Interviewer: The target is the PhiH1 repressor from Halobacteria, or possibly one domain of it: MSRADDRILEHLSERGPDTPKEMADSGCVRFSRQHINQRCKKLVTYGLLVHLENGVYDITRDGKQYLDGELDARDLEAK

The starting binder is a nanobody: QVQLQESGGGLVQAGGSLRLSCAASGNSDLLYIMGWYRQAPGKEREFVAAINWEGHAHYADSVKGRFTISRDNAKNTVYLQMNSLKPEDTAVYYCASALRSYWGQGTQVTVSS

Predicted structure:
Amino acid sequence: MSRADDRILEHLSERGPDTPKEMADSGCVRFSRQHINQRCKKLVTYGLLVHLENGVYDITRDGKQYLDGELDARDLEAK
Amino acid sequence: QVQLQESGGGLVQAGGSLRLSCAASGNSDLLYIMGWYRQAPGKEREFVAAINWEGHAHYADSVKGRFTISRDNAKNTVYLQMNSLKPEDTAVYYCASALRSYWGQGTQVTVSS
Repeated sequence: MSRADDRILEHLSERGPDTPKEMADSGCVRFSRQHINQRCKKLVTYGLLVHLENGVYDITRDGKQYLDGELDARDLEAK
Repeated sequence: QVQLQESGGGLVQAGGSLRLSCAASGNSDLLYIMGWYRQAPGKEREFVAAINWEGHAHYADSVKGRFTISRDNAKNTVYLQMNSLKPEDTAVYYCASALRSYWGQGTQVTVSS
């Protein structure tokens, strides 16, 4: 897990599906668009996000449980 | 495991409406985000709409304002209300869950001019 991951998950949980560009532009996820995009792809491999279309991501149930402290990061499957 | 069954397709005149349903069963984690895709003959499958468990929805630009996705979490059923239908909406519509890992068999929607 990276420092950006919690901010991405929080944004998507509160705002719904979004793109790395819009997350970067929002001012709430204070990382570069490129870094957010890299982390979104990684979070999909962890099962915390899904990719819907054209760079749009949404949070999964596991992603919500991670934010609530109900899912330990060590329980995530490495690919 | 997830099982998905679409219904509600058919033939409709341009400007008309249809409501598609997708009854889902299986692992509730895999049903958290559900959506609709469509495929016209000779074309690649394309995204139509998705909705998460909390009701946040996303729509493809080509259907925004005309289609509404909704869900009933108690019934594990997702709906697609399609209004102002156009001939270019003609396709097989597929219900999908979990990163497009699970698909229904599809329902045909045909819009005549």

Where do they meet?

Designer: On target strand residues including V50, L52, E53, V56 and D58, the loop at G16 and P17, and the stretch from T60 to K64. All three CDRs and the binder's framework F47 make contact. Numbering is sequential along each chain, with no antibody scheme. Every structure and binding effect here is a computed estimate, untested by experiment.

Interviewer: Would N52H+H58W, both in CDR2, tighten or loosen the grip on the target?

Designer: Loosen it greatly, by prediction. Binder N52 hydrogen-bonds to target D58, while binder H58 rests against target P17, E53 and V56 and hydrogen-bonds to E53. The variant has no reliable placement. The larger rings may disrupt those bonds, but I can't separate their effects.

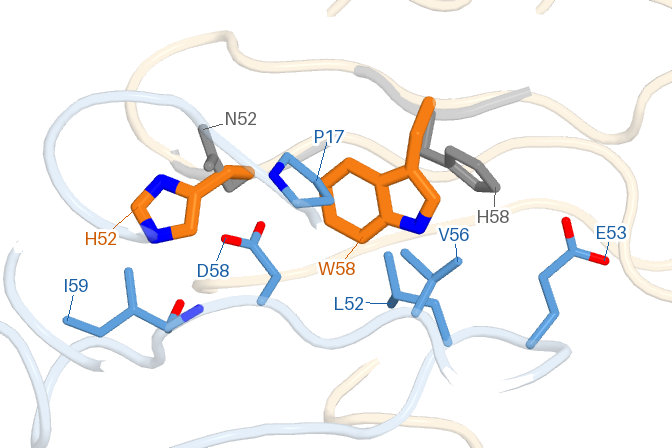
N52H+H58W overlaid on the earlier pose near target P17, E53, V56 and D58, with old side chains gray, new ones orange and target residues blue. These views use one predicted model apiece and draw its polar contacts as dashes; the text follows the consensus of the predictions, so the two can differ.

Interviewer: Is predicted binding worse or better with I33L in CDR1?

Designer: Worse. The isoleucine sits against target V50 and D58. Leucine also reaches target P17, H51 and L52, but the binder shifts. Its framework gains contacts, while its D29 loses a salt bridge to target R61 and its Y32 leaves target T60 and R61. Those losses may outweigh the gains.

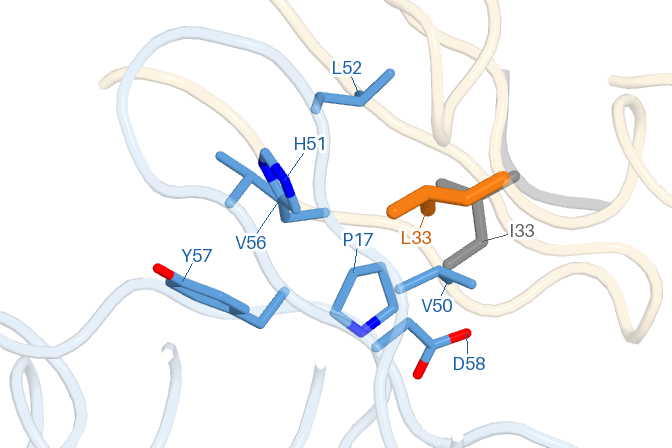
I33L beside target P17, V50, H51, L52 and D58.

Interviewer: Is the I33P+A50V variant a stronger binder than the running best?

Designer: No, it is predicted to be much weaker, with no dependable pose. Binder I33 lies against target V50 and D58, and binder A50, in CDR2, against target L52. Proline constrains the backbone and valine needs more room than alanine, so either could spoil the fit.

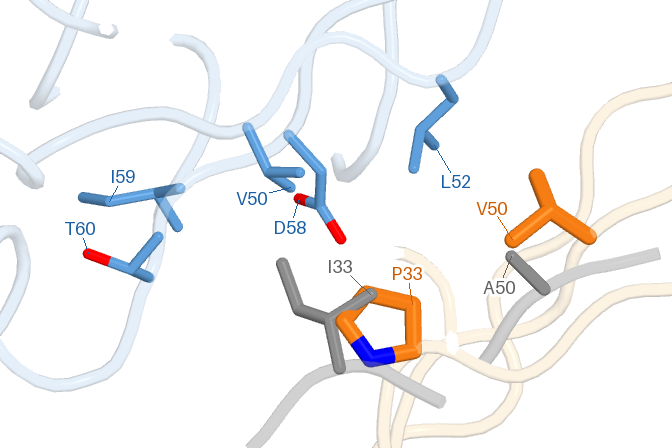
I33P+A50V near target V50, L52 and D58.

Interviewer: Does S28I+Y59H reduce the binder's affinity?

Designer: No, predicted affinity increases, and this becomes the running best. Binder position 28, in CDR1, only grazes target R61 before and after. Binder position 59, in CDR2, likewise just brushes target E53. The contacts don't explain the gain or say which edit supplies it.

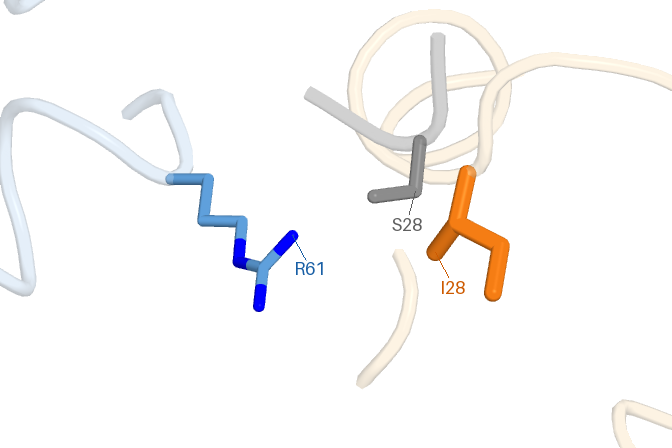
S28I near target R61.

Interviewer: Is I33M+L99M predicted to strengthen or weaken binding?

Designer: To weaken it sharply. In the running best, binder I33 touches target D58, while L99, in CDR3, has no lasting contact. With both methionines, the binder finds no convincing placement. Losing isoleucine's compact, branched shape may matter, though the pair doesn't isolate that.

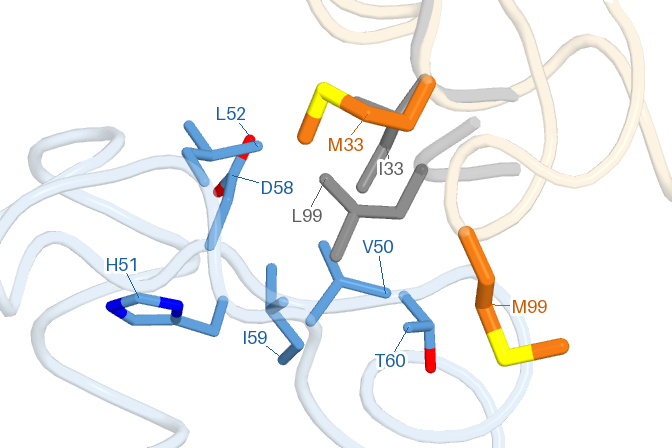
I33M+L99M overlaid on the earlier pose near target V50, L52 and D58.

Interviewer: Would I33L, now added to S28I+Y59H, tighten or loosen the grip?

Designer: The prediction is a far looser grip. Binder I33 rests on target D58, and leucine leaves no trustworthy pose. The two side chains are equal in size and similarly hydrophobic, so I infer that branching next to the backbone matters here.

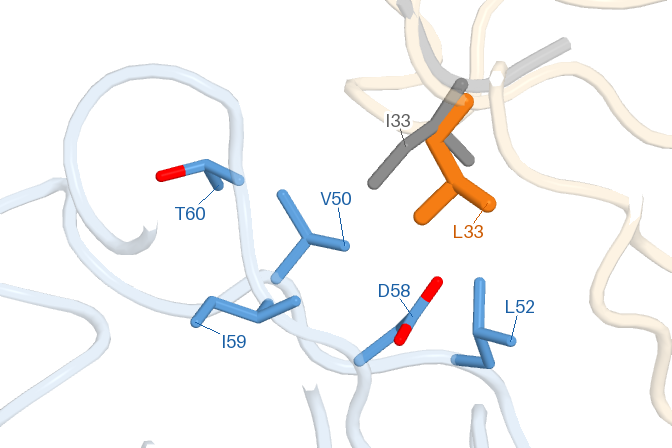
I33L near target V50, L52 and D58.

Interviewer: Is binding worse or better with H56F in CDR2?

Designer: Better, as modeled, so H56F is carried forward. The histidine touches target G16, whereas phenylalanine spreads across target R15, G16 and P17. Glycine leaves its backbone exposed, which plausibly suits a broad, flat ring. The gain comes even though binder E54 loses its salt bridge to target K64.

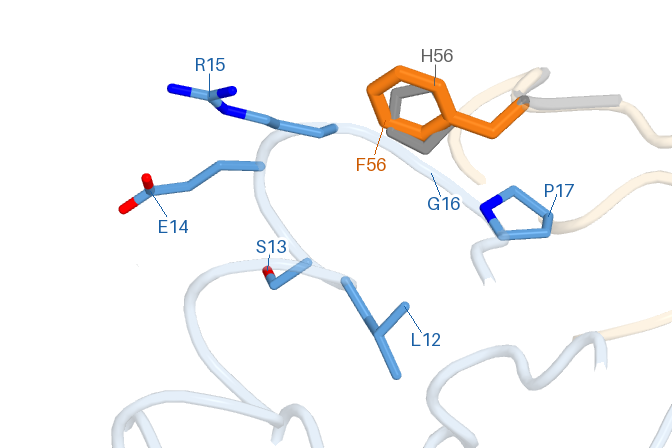
H56F beside target R15, G16 and P17.

Interviewer: Is the R100W variant a stronger binder than the running best?

Designer: No, the two are predicted to be about equivalent. The arginine, in CDR3, has no consistent partner, and tryptophan settles against target L52. That added hydrophobic contact brings no evident benefit, so R100 stays.

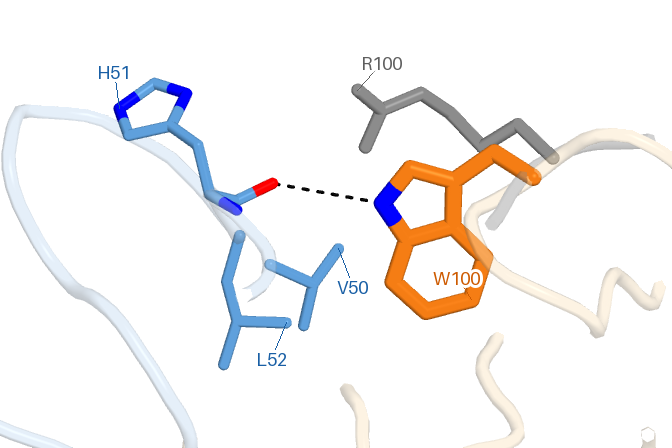
R100W near target V50, H51 and L52.

Interviewer: Does Y32R+L99F reduce affinity?

Designer: Yes, computed affinity drops steeply. Binder Y32, in CDR1, lies on target T60 and R61, and binder L99 currently touches target V50. The variant docks differently: its arginine forms a salt bridge with target E53, and its phenylalanine meets target P17, D18, T19, E22 and V56. These new contacts apparently don't make up for the original arrangement.

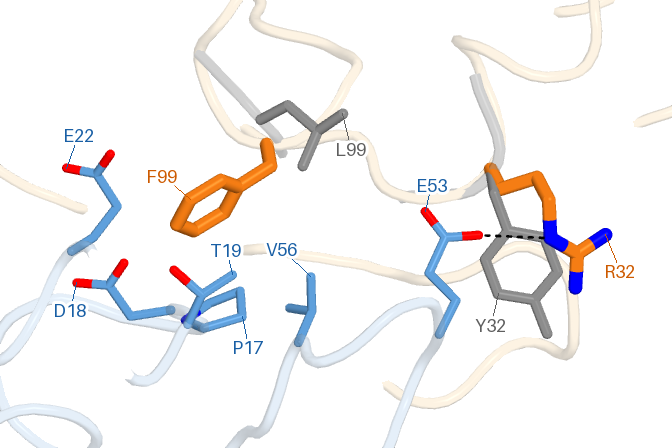
Y32R+L99F with target P17, D18, T19, E22, E53 and V56.

Interviewer: Is N52R predicted to strengthen or weaken binding?

Designer: To strengthen it, and N52R joins the running best. The asparagine hydrogen-bonds to target D58. Arginine makes a salt bridge there, leans on target S13 and hydrogen-bonds to the backbone of target L12 and S13. Its length and positive, hydrogen-donating tip seem to let it link strand and helix, despite the like charge of target K64 nearby.

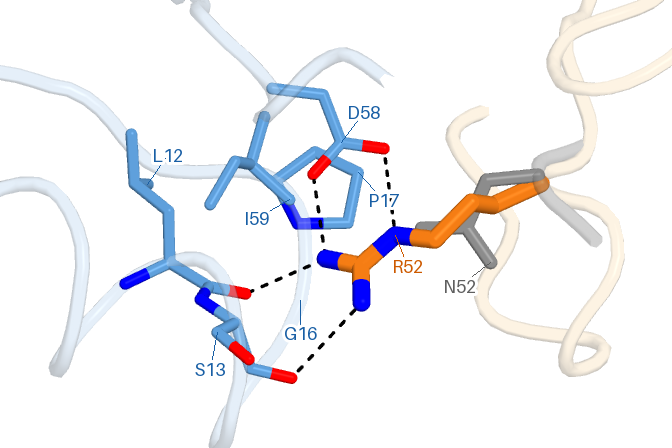
N52R beside target L12, S13 and D58.

Interviewer: Would Y32F tighten or loosen the grip?

Designer: Loosen it drastically, according to the prediction. The binder's tyrosine rests on target T60 and R61, and with phenylalanine no clear pose emerges. Only the hydroxyl is removed, so it appears important, although the modeled contacts show no hydrogen bond that would explain why.

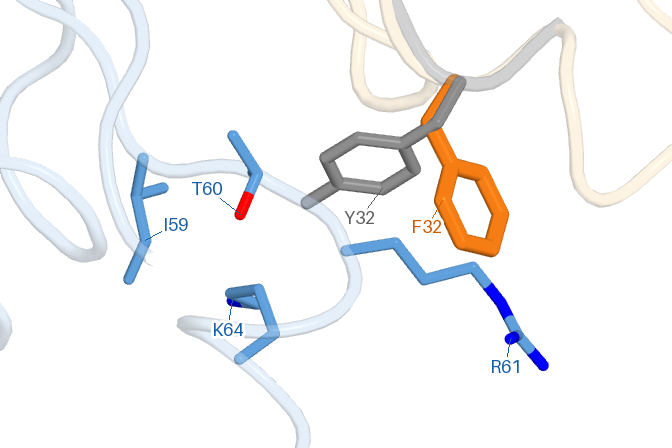
Y32F overlaid on the earlier pose near target T60, R61 and K64.

Interviewer: Is binding worse or better with I28S+L30D in CDR1?

Designer: It is predicted to be better, and both edits are kept, returning position 28 to serine. Neither position holds a contact with the target before or after, but binder Y32 now also touches target K64. Swapping hydrophobic side chains for polar ones may help the loop settle, an indirect effect I can't assign to either edit.

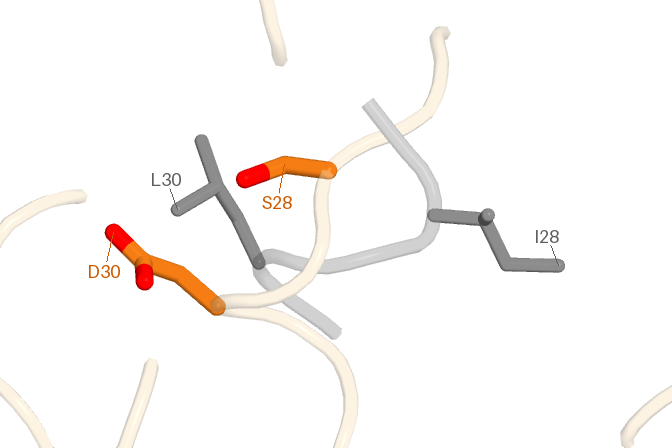
I28S+L30D, with no target residue close enough to be drawn.

Interviewer: Is the A98G variant a stronger binder than the running best?

Designer: No, roughly equivalent in the prediction, so A98 stays. This CDR3 alanine touches target V50. Glycine loses that contact, and binder I33 comes away from target D58. Meanwhile binder H58 reaches target L52, and binder R100 hydrogen-bonds to the backbone of target H51. The changes may simply cancel.

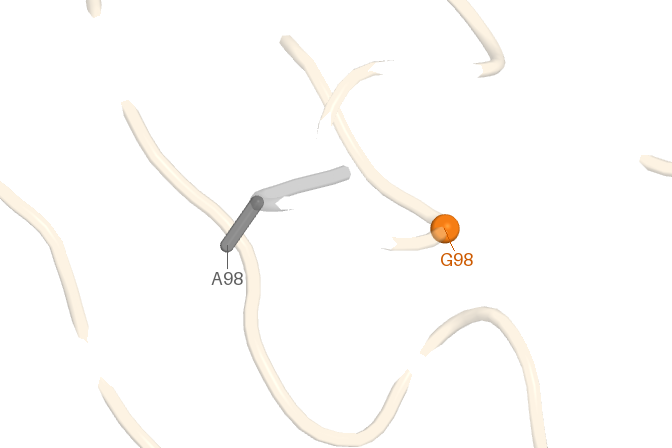
A98G, with no target residue close enough to be drawn.

Interviewer: Does H58S reduce affinity?

Designer: Yes, predicted affinity decreases. The binder's histidine fits against target P17, E53 and V56 and hydrogen-bonds to E53. Serine keeps only the P17 contact. It can form hydrogen bonds too, but is probably too short to reach the glutamate or cover the valine.

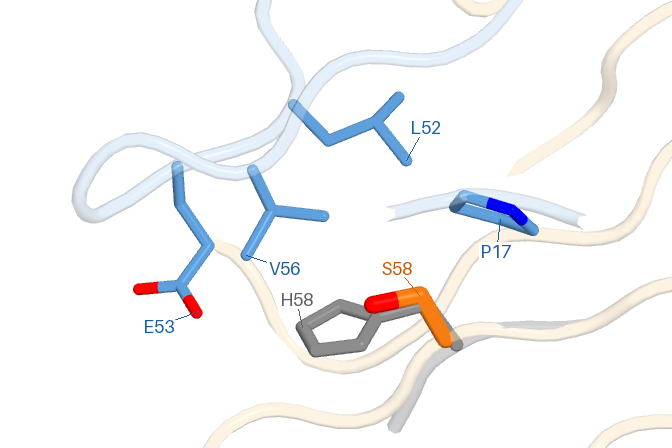
H58S near target P17, E53 and V56.

Interviewer: Is Y32F+R52S predicted to strengthen or weaken binding?

Designer: To weaken it greatly. The binder adopts another pose, with position 32 moving from target T60, R61 and K64 to target E53. Position 52 gives up its salt bridge and backbone hydrogen bonds and instead touches target L52. Y32F is already very costly alone in an earlier design, so the serine's share is unclear.

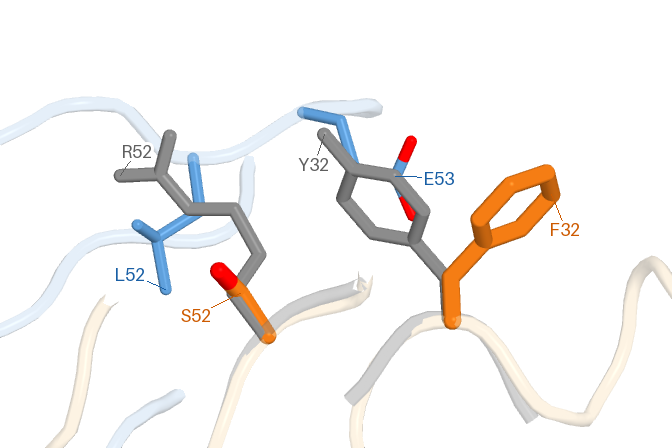
Y32F+R52S beside target L52 and E53.

Interviewer: Would Y32D tighten or loosen the grip?

Designer: It is expected to loosen it a great deal. Aspartate still touches target T60 and R61 and adds a hydrogen bond to the R61 backbone, but loses target K64. Binder W53 gains contact with target R61, while binder F56 loses one it has by now with target E14. A short acid seems a poor substitute for the whole tyrosine, even beside positive residues.

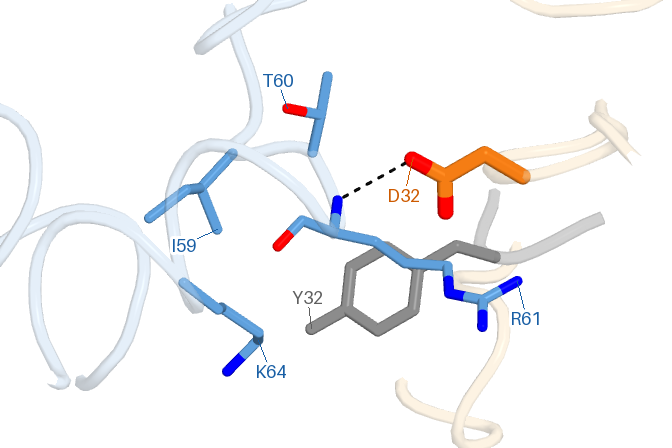
Y32D near target T60, R61 and K64.

Interviewer: Is binding worse or better with F56Y?

Designer: Neither; predicted binding is about unchanged, and F56 stays. Both rings lie on target E14, R15 and G16, and tyrosine adds a hydrogen bond to the E14 backbone. That bond may only repay the cost of taking the hydroxyl out of water.

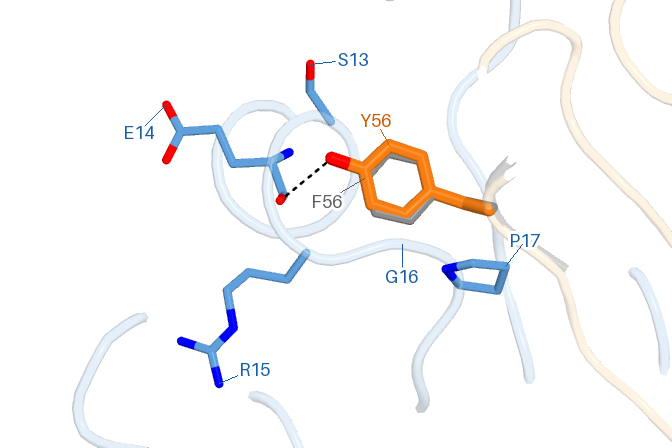
F56Y beside target E14, R15 and G16.

Interviewer: Is the D29Y+Y32D variant a stronger binder than the running best?

Designer: No, it is predicted to be weaker. Binder D29 forms a salt bridge with target R61 but sits near the like-charged target D62. Tyrosine gives up the bridge, stays against R61 and hydrogen-bonds to D62. Binder D32 keeps only a hydrogen bond to the R61 backbone, and binder F56 again loses target E14. The drop is smaller than with Y32D alone, so D29Y may partly compensate, though it is never tested by itself.

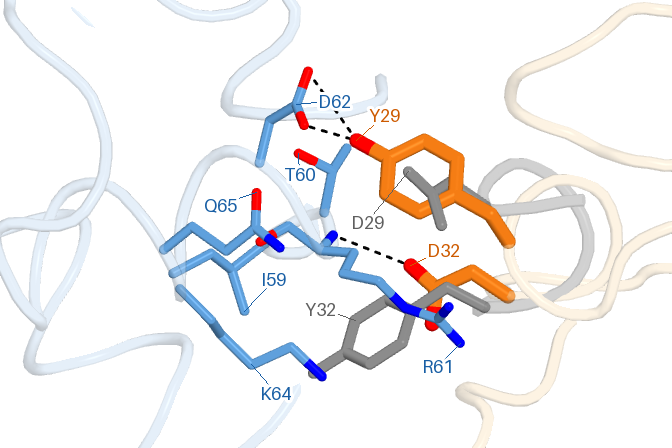
D29Y+Y32D near target T60, R61, D62 and K64.

Interviewer: Which design is best overall?

Designer: The one carrying L30D+N52R+H56F+Y59H, with a confidently modeled interface and far better predicted binding than the start: QVQLQESGGGLVQAGGSLRLSCAASGNSDDLYIMGWYRQAPGKEREFVAAIRWEGFAHHADSVKGRFTISRDNAKNTVYLQMNSLKPEDTAVYYCASALRSYWGQGTQVTVSS

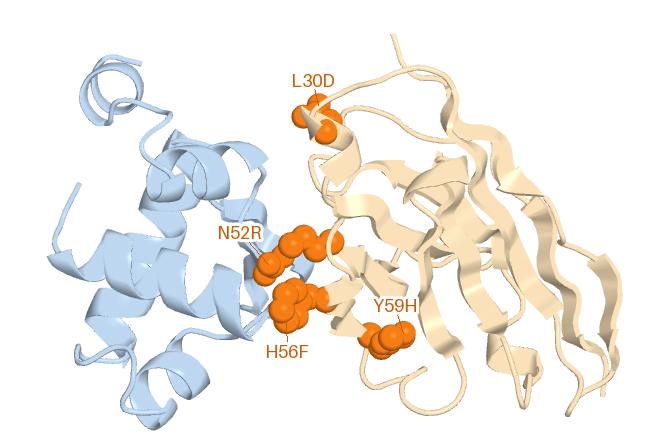
The whole final complex, with the target pale blue, the binder pale orange and side chains that differ from the start as orange spheres.

Interviewer: What does this target want from a binder?

Designer: In CDR2, the predictions favor arginine at 52 to link target D58 with the helix backbone, phenylalanine or tyrosine at 56 over target E14 to G16, and histidine at 58 against target P17, E53 and V56. In CDR1, they favor tyrosine at 32 on target T60, R61 and K64, and isoleucine at 33 against target D58. The best design also keeps binder D29 paired with target R61, binder F47 and A50 on target L52, and binder A98 and L99 on target V50. Polar residues at binder positions 28 and 30 are favored as a pair.

The predictions argue against replacing binder Y32 or I33, even with close relatives, and against shrinking binder H58 to serine. They also give little reason to chase extra contacts that come with moving the binder out of its pose.